A nanobody against a Microbacterium phosphopantetheine-binding protein

The surface that the nanobody covered on this Microbacterium phosphopantetheine-binding protein consisted of short helices and their connecting loops, where hydrophobic side chains lay among hydroxyl and acidic groups.

Target sequence: MSIDQISTDSSHVATSIRDYMTSGMSSPSAQALTDDDNIFELGFVTSLFAMQLLDFVEEEFSVEIPDDEITLANFSSVARLTALVTRLRDDHAA

Starting nanobody: QVQLQESGGGLVQAGGSLRLSCAASGSILSNSIVGWYRQAPGKQREFVAISGGDIATYAGSVKGRFTISRDNAKNTVYLQMNSLEPEDTAVYYCNVLYRKRLYWGQGTQVTVSA

Predicted starting complex, target first:
């Protein structure tokens, strides 16, 4: 019940994504990650991690990401992925 | 469901150029995440380049020398490799994240001689 309200909070979405991204990184850069950092440019992200991140987001936030939204731009940072999730949840509520 | 086939590899002298192709059997969205990776003998597979939409990102060791591109009409992804060095010798693989699944090619050998 209250889990859905927590899940719609943009701050909670960003925190959950940040925690997942940093747990998948194995270097000091993970501890310094900012929400605007491009994780692909930092060189620590593989195609497998991108797939895992997609699965995590859909399950954790109960969204279905359209194929045309699965892009490097949308998955490149905590901030960008949070914005996508928030938008999809708003559209889904319609 | 998507099959990827790399081609364009071969033997080239240091300083030379090659263009690798990655032809997909199924349709790829123009914004889908595509990548190039390589594996040298006795080493782990490593990232080379990744592209999606208007963004492309490269490993530091190839930045400025390699360029990823795509031709959506031909359903093909390219890796232009210039100023090749012996350390670029590896099997090169492409992949694509398409419809929430990750597809890999079989690889093409690139050998750079001194």

Nothing was measured in a laboratory: all structures were computed, and every effect was judged from the predicted interface. Each mutant was made from and compared with the incumbent, the best design up to that point. Numbering was sequential along each chain, rather than by an antibody convention, and all replacements were in the nanobody.

1. N31->T + T57->N + R99->T was predicted to bind better and became the incumbent. In CDR2, T57 had rested against target E41, whereas N57 lay on target F40 and hydrogen-bonded to its backbone. Position 31 stayed against target T71, position 99 gave up its salt bridge to target D67, and nanobody I50 gained contact with target T46. The new hydrogen bond may have helped, but the three effects could not be separated.

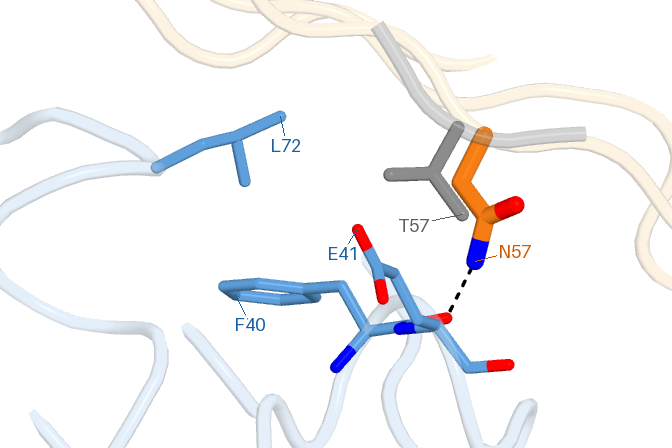
T57->N beside target F40, E41 and L72, with the old side chain gray, the new one orange and target residues blue. In every panel, a dashed line is a polar contact in that particular model; a bond that most other predictions lack is treated as absent in the text.

2. With L102->Y, predicted affinity fell. This CDR3 leucine had touched target L48; tyrosine also reached target S47 and M51 and hydrogen-bonded to the backbone of S47 and L48. However, nanobody I50 lost target T46 and nanobody L97 lost target A50, suggesting that the ring made its contacts at its neighbours' expense.

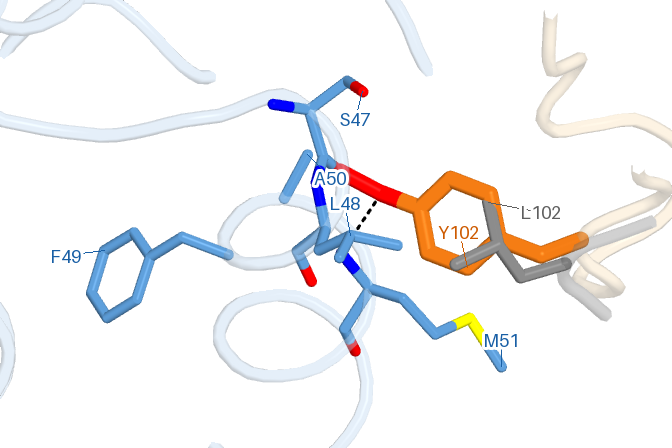
L102->Y with target S47, L48 and M51.

3. G35->I + T99->Y made the modelled interface deteriorate. G35, in CDR1, had made no steady target contact, and T99 had only grazed target D67. The mutant could not be placed reliably on the target, so the effect of either larger side chain remained unknown.

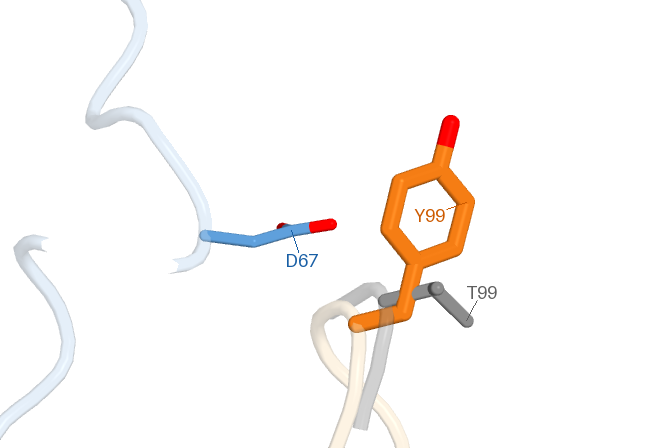
T99->Y near target D67.

4. S32->N raised predicted affinity and was carried forward. Neither serine nor asparagine at this CDR1 position touched the target consistently, and nanobody L29 lost its contact with target D67. The contacts did not explain the gain.

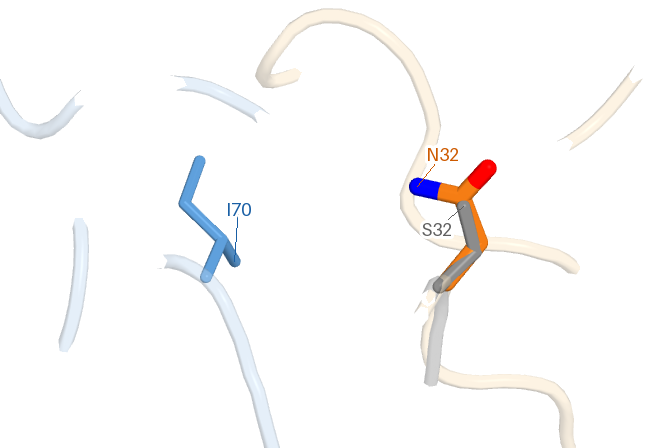
S32->N with target I70.

5. For I55->M + L102->V, the modelled interface improved, and both replacements were kept. In CDR2, I55 had covered target L72 and A73; the longer, more flexible methionine extended to target F40 as well. V102 retained target L48 and added target M51. Both replacements broadened hydrophobic contact, so either could have been responsible.

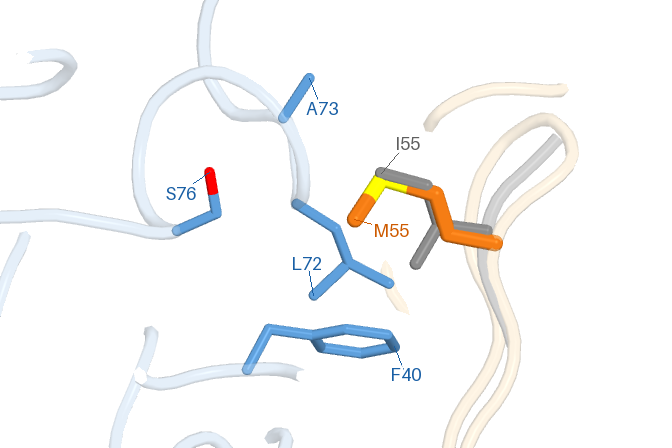
I55->M with target F40, L72 and A73.

6. G35->H + S51->F + M55->Y was predicted to bind far worse. In the incumbent, G35 had lightly touched target S47, nanobody S51 had brushed target L72, and M55 had spanned target F40, L72 and A73. With three rings introduced, no dependable binding arrangement emerged. Crowding was a plausible cause, though it could not be pinned on one position.

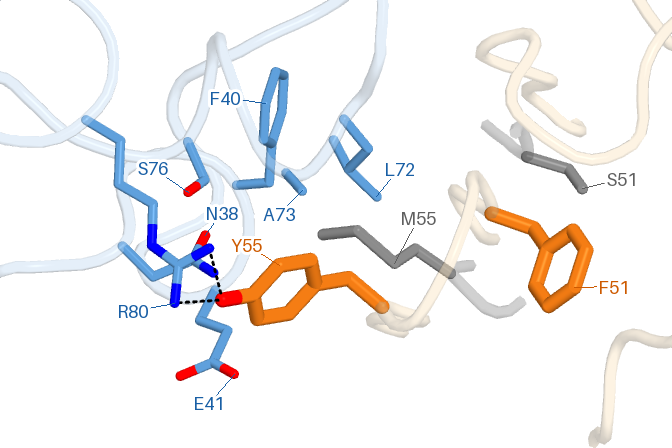
M55->Y + S51->F near target F40, L72 and A73.

7. N95->Y caused a large fall in predicted affinity. The asparagine, at the base of CDR3, had hydrogen-bonded to target S47, and without it the model found no convincing way to dock the nanobody. Tyrosine can also form hydrogen bonds, but its hydroxyl sits beyond a rigid ring, probably too far out for this site.

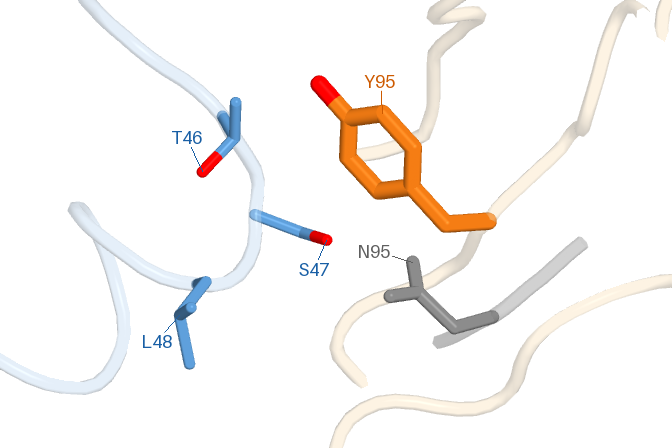
N95->Y with target T46, S47 and L48.

8. The modelled interface deteriorated sharply with N57->F. Phenylalanine touched target N38, E41 and L72 in addition to F40, but could not make asparagine's hydrogen bond to the F40 backbone. Nanobody L29, T31 and I50 also lost target D68, T71 and T46, respectively. The wider local contact apparently disturbed the fit elsewhere.

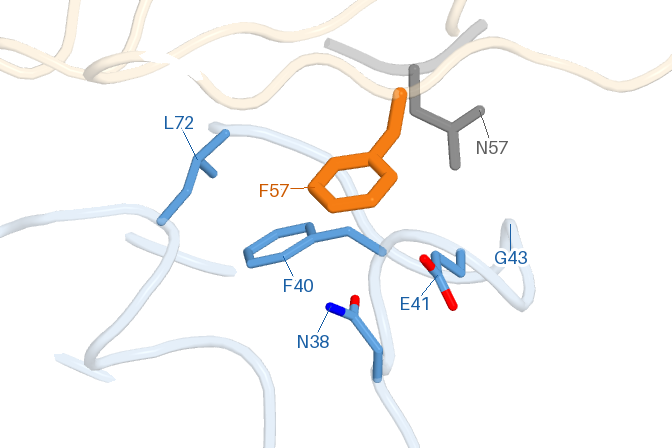
N57->F among target N38, F40, E41 and L72.

9. M55->Y, this time alone, was predicted to bind worse. Tyrosine kept methionine's contacts with target F40 and L72 but lost A73, perhaps because a flat ring followed the patch less closely than an aliphatic chain. The complex still held together in the model, implying that the other replacements had contributed to the larger loss in mutant 6.

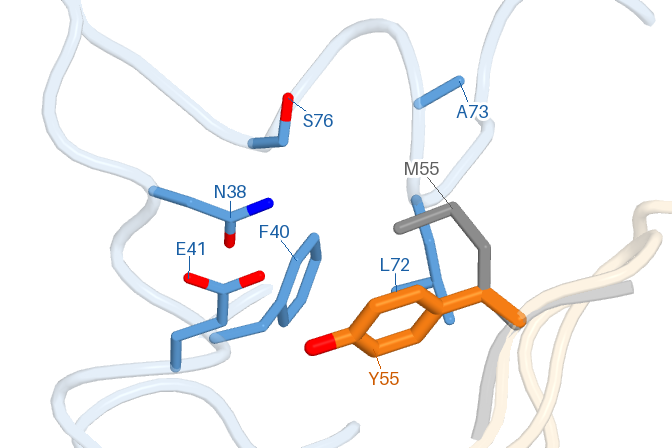
M55->Y over target F40, L72 and A73.

10. Predicted affinity fell with M55->E. Of methionine's three target partners, F40, L72 and A73, glutamate retained only L72. Nanobody N57 picked up target E41, while nanobody V102 and W104 both lost target L48. A carboxylate, which is costly to remove from water, seemed ill suited to this hydrophobic patch.

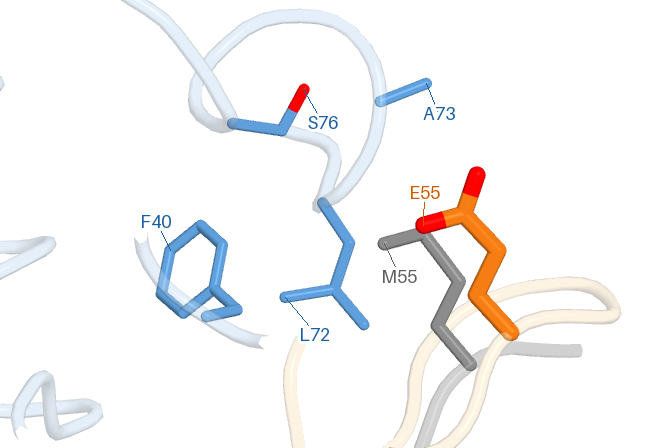
M55->E beside target F40, L72 and A73.

11. I50->V improved the modelled interface and gave a new incumbent. This CDR2 isoleucine had contacted target F40, V45, T46, S47 and L72. Valine, one carbon smaller, kept F40, T46 and L72, and the nanobody's framework Y37 gained a hydrogen bond to target T46. The trimmed side chain may have let the surfaces settle together more comfortably.

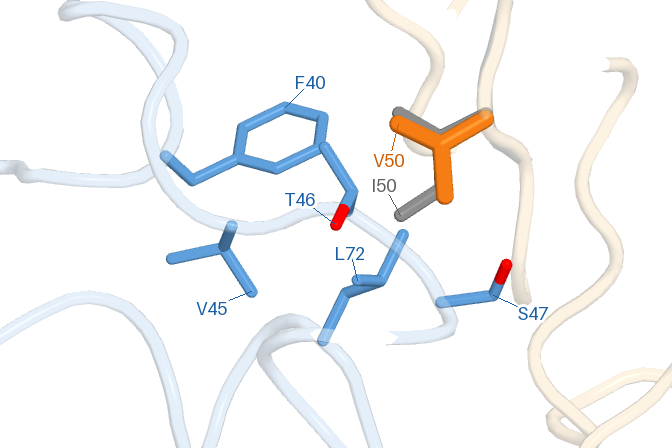
I50->V with target F40, V45, T46, S47 and L72.

12. The mutant T31->N + V50->T was predicted to bind worse. N31 stayed against target T71 and added a hydrogen bond to the backbone of target D68. T50 kept target F40 and T46 but lost L72. Threonine resembles valine in shape, so placing a hydroxyl among hydrophobic groups was a likely cost, although it was not tested alone.

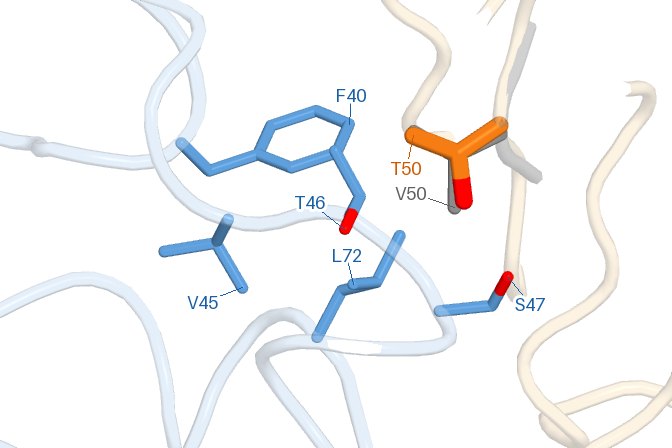
V50->T near target F40, T46 and L72.

13. With V50->H + K100->E + R101->V, predicted affinity fell steeply. V50 had sat against target F40, T46 and L72, and R101 had only skimmed target M51. K100, in CDR3, had lain along target L54 and I70, formed a salt bridge with target E58 and hydrogen-bonded to the backbone of target I65. No trustworthy complex was obtained for the mutant. Charge reversal beside target E58 and a polar ring at nanobody position 50 were both plausible causes.

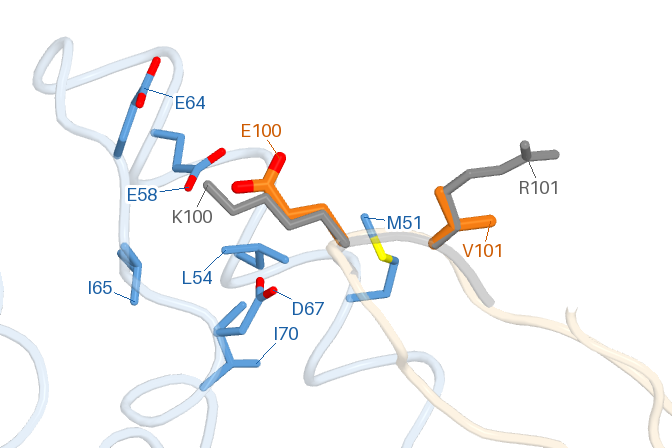
K100->E + R101->V, laid onto the earlier design's pose, with target M51, L54, E58, I65 and I70.

14. T99->R left predicted affinity essentially unchanged, and the incumbent stayed. Like threonine, the restored arginine made only glancing contact with target D67; the starting design's salt bridge did not return. In this setting, a positive charge near an acidic residue apparently offered no advantage.

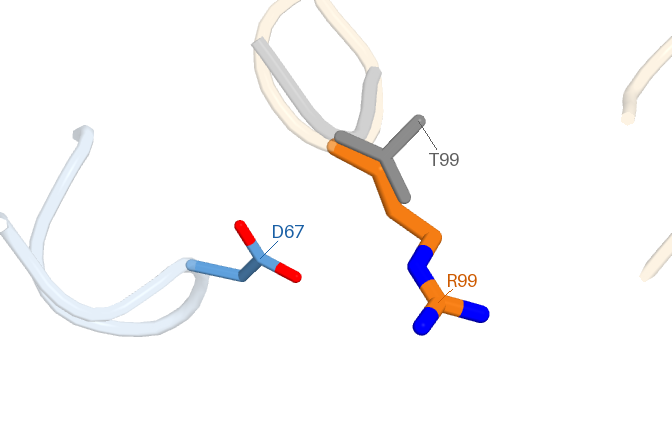
T99->R near target D67.

15. V50->L was predicted to bind much worse. Leucine kept target F40 and reached target S47, but lost valine's contacts with target T46 and L72. Nanobody M55 lost target F40 and nanobody L29 lost target D68, while nanobody N57 gained target E41. Leucine branches farther from the backbone than valine or isoleucine, so shape appeared to matter here as well as hydrophobicity.

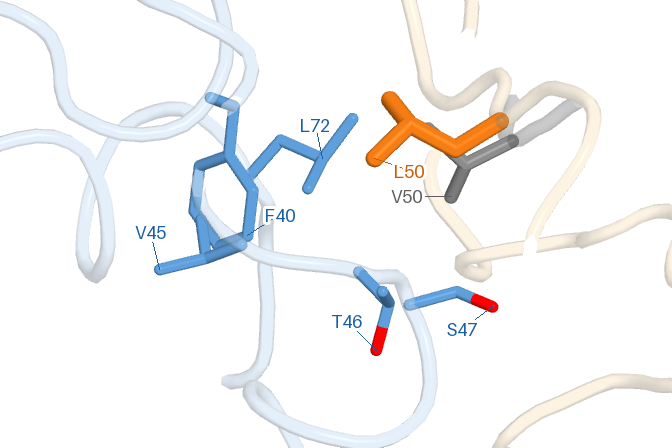
V50->L with target F40, T46, S47 and L72.

16. After M55->G, the modelled interface deteriorated greatly. Where methionine had covered target F40, L72 and A73, glycine came only faintly into contact with the first two, and nanobody V50 lost target L72 too. Removing the side chain probably exposed the patch and loosened the loop.

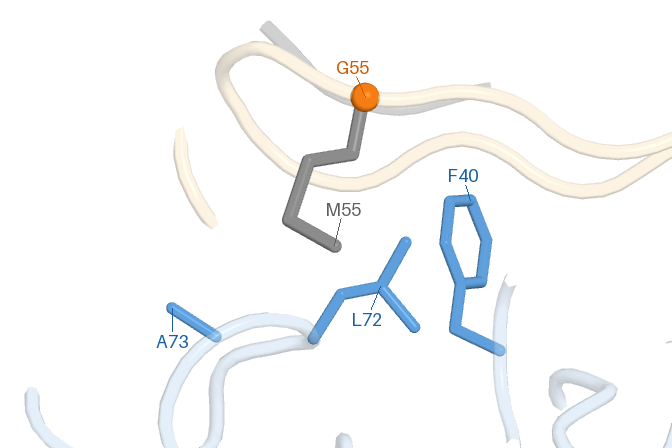
M55->G with target F40, L72 and A73.

17. M55->E, now in the incumbent carrying V50, lowered predicted affinity. Glutamate kept target F40 and L72, lost target A73 and brought its negative charge close to target E41. Repulsion may have added to the poor hydrophobic match seen in mutant 10.

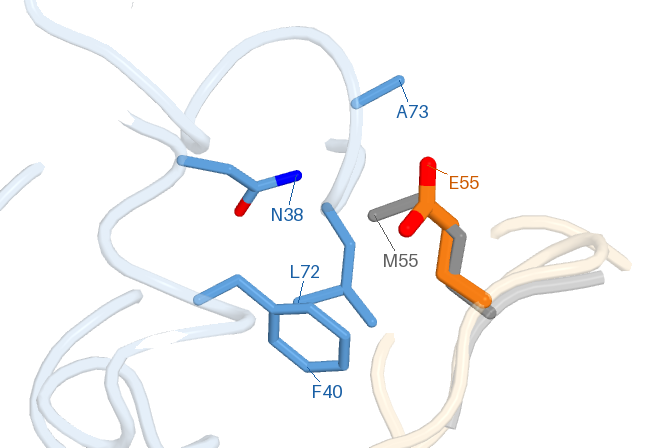
M55->E beside target F40, L72 and A73.

The best design overall was mutant 11, which carried N31->T + S32->N + I50->V + I55->M + T57->N + R99->T + L102->V. It was predicted to bind far better than the starting nanobody, and its interface was modelled with confidence.

Final nanobody: QVQLQESGGGLVQAGGSLRLSCAASGSILSTNIVGWYRQAPGKQREFVAVSGGDMANYAGSVKGRFTISRDNAKNTVYLQMNSLEPEDTAVYYCNVLYTKRVYWGQGTQVTVSA

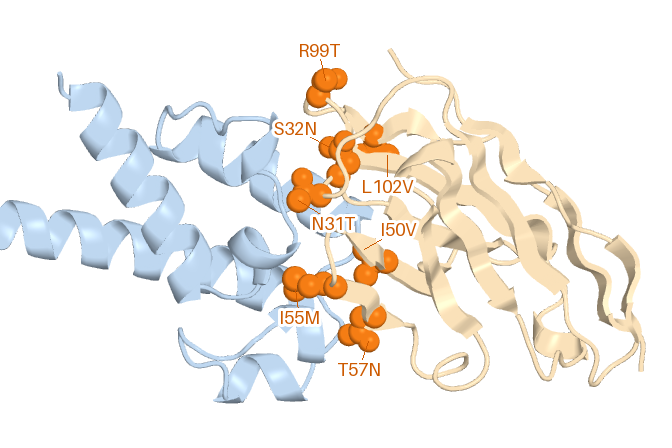
The whole final complex, with the target pale blue, the nanobody pale orange and side chains that differ from the start as orange spheres.

The predictions favored a close hydrophobic fit, secured by well-placed polar groups. The target patch of F40, L72 and A73 was best covered by a small, beta-branched valine at nanobody position 50 and a flexible methionine at 55, with asparagine at 57 bonding to the target F40 backbone. Target T46 and S47 took hydrogen bonds from nanobody Y37, and S47 another from nanobody N95. Nanobody L97, V102 and W104 supplied nonpolar cover for target L48, A50, M51 and I70, while nanobody T31 and I33 lay against target T71. Nanobody K100 offered a long, positively charged chain to target L54 and E58, although its contribution was never isolated.

The predictions disfavored the aromatic replacements tried singly at nanobody positions 55, 57, 95 and 102, as well as leucine at 50 and glutamate or glycine at 55. Position 99 accepted threonine or arginine about equally. Extra contacts at one position were a poor guide when the neighbouring residues lost theirs.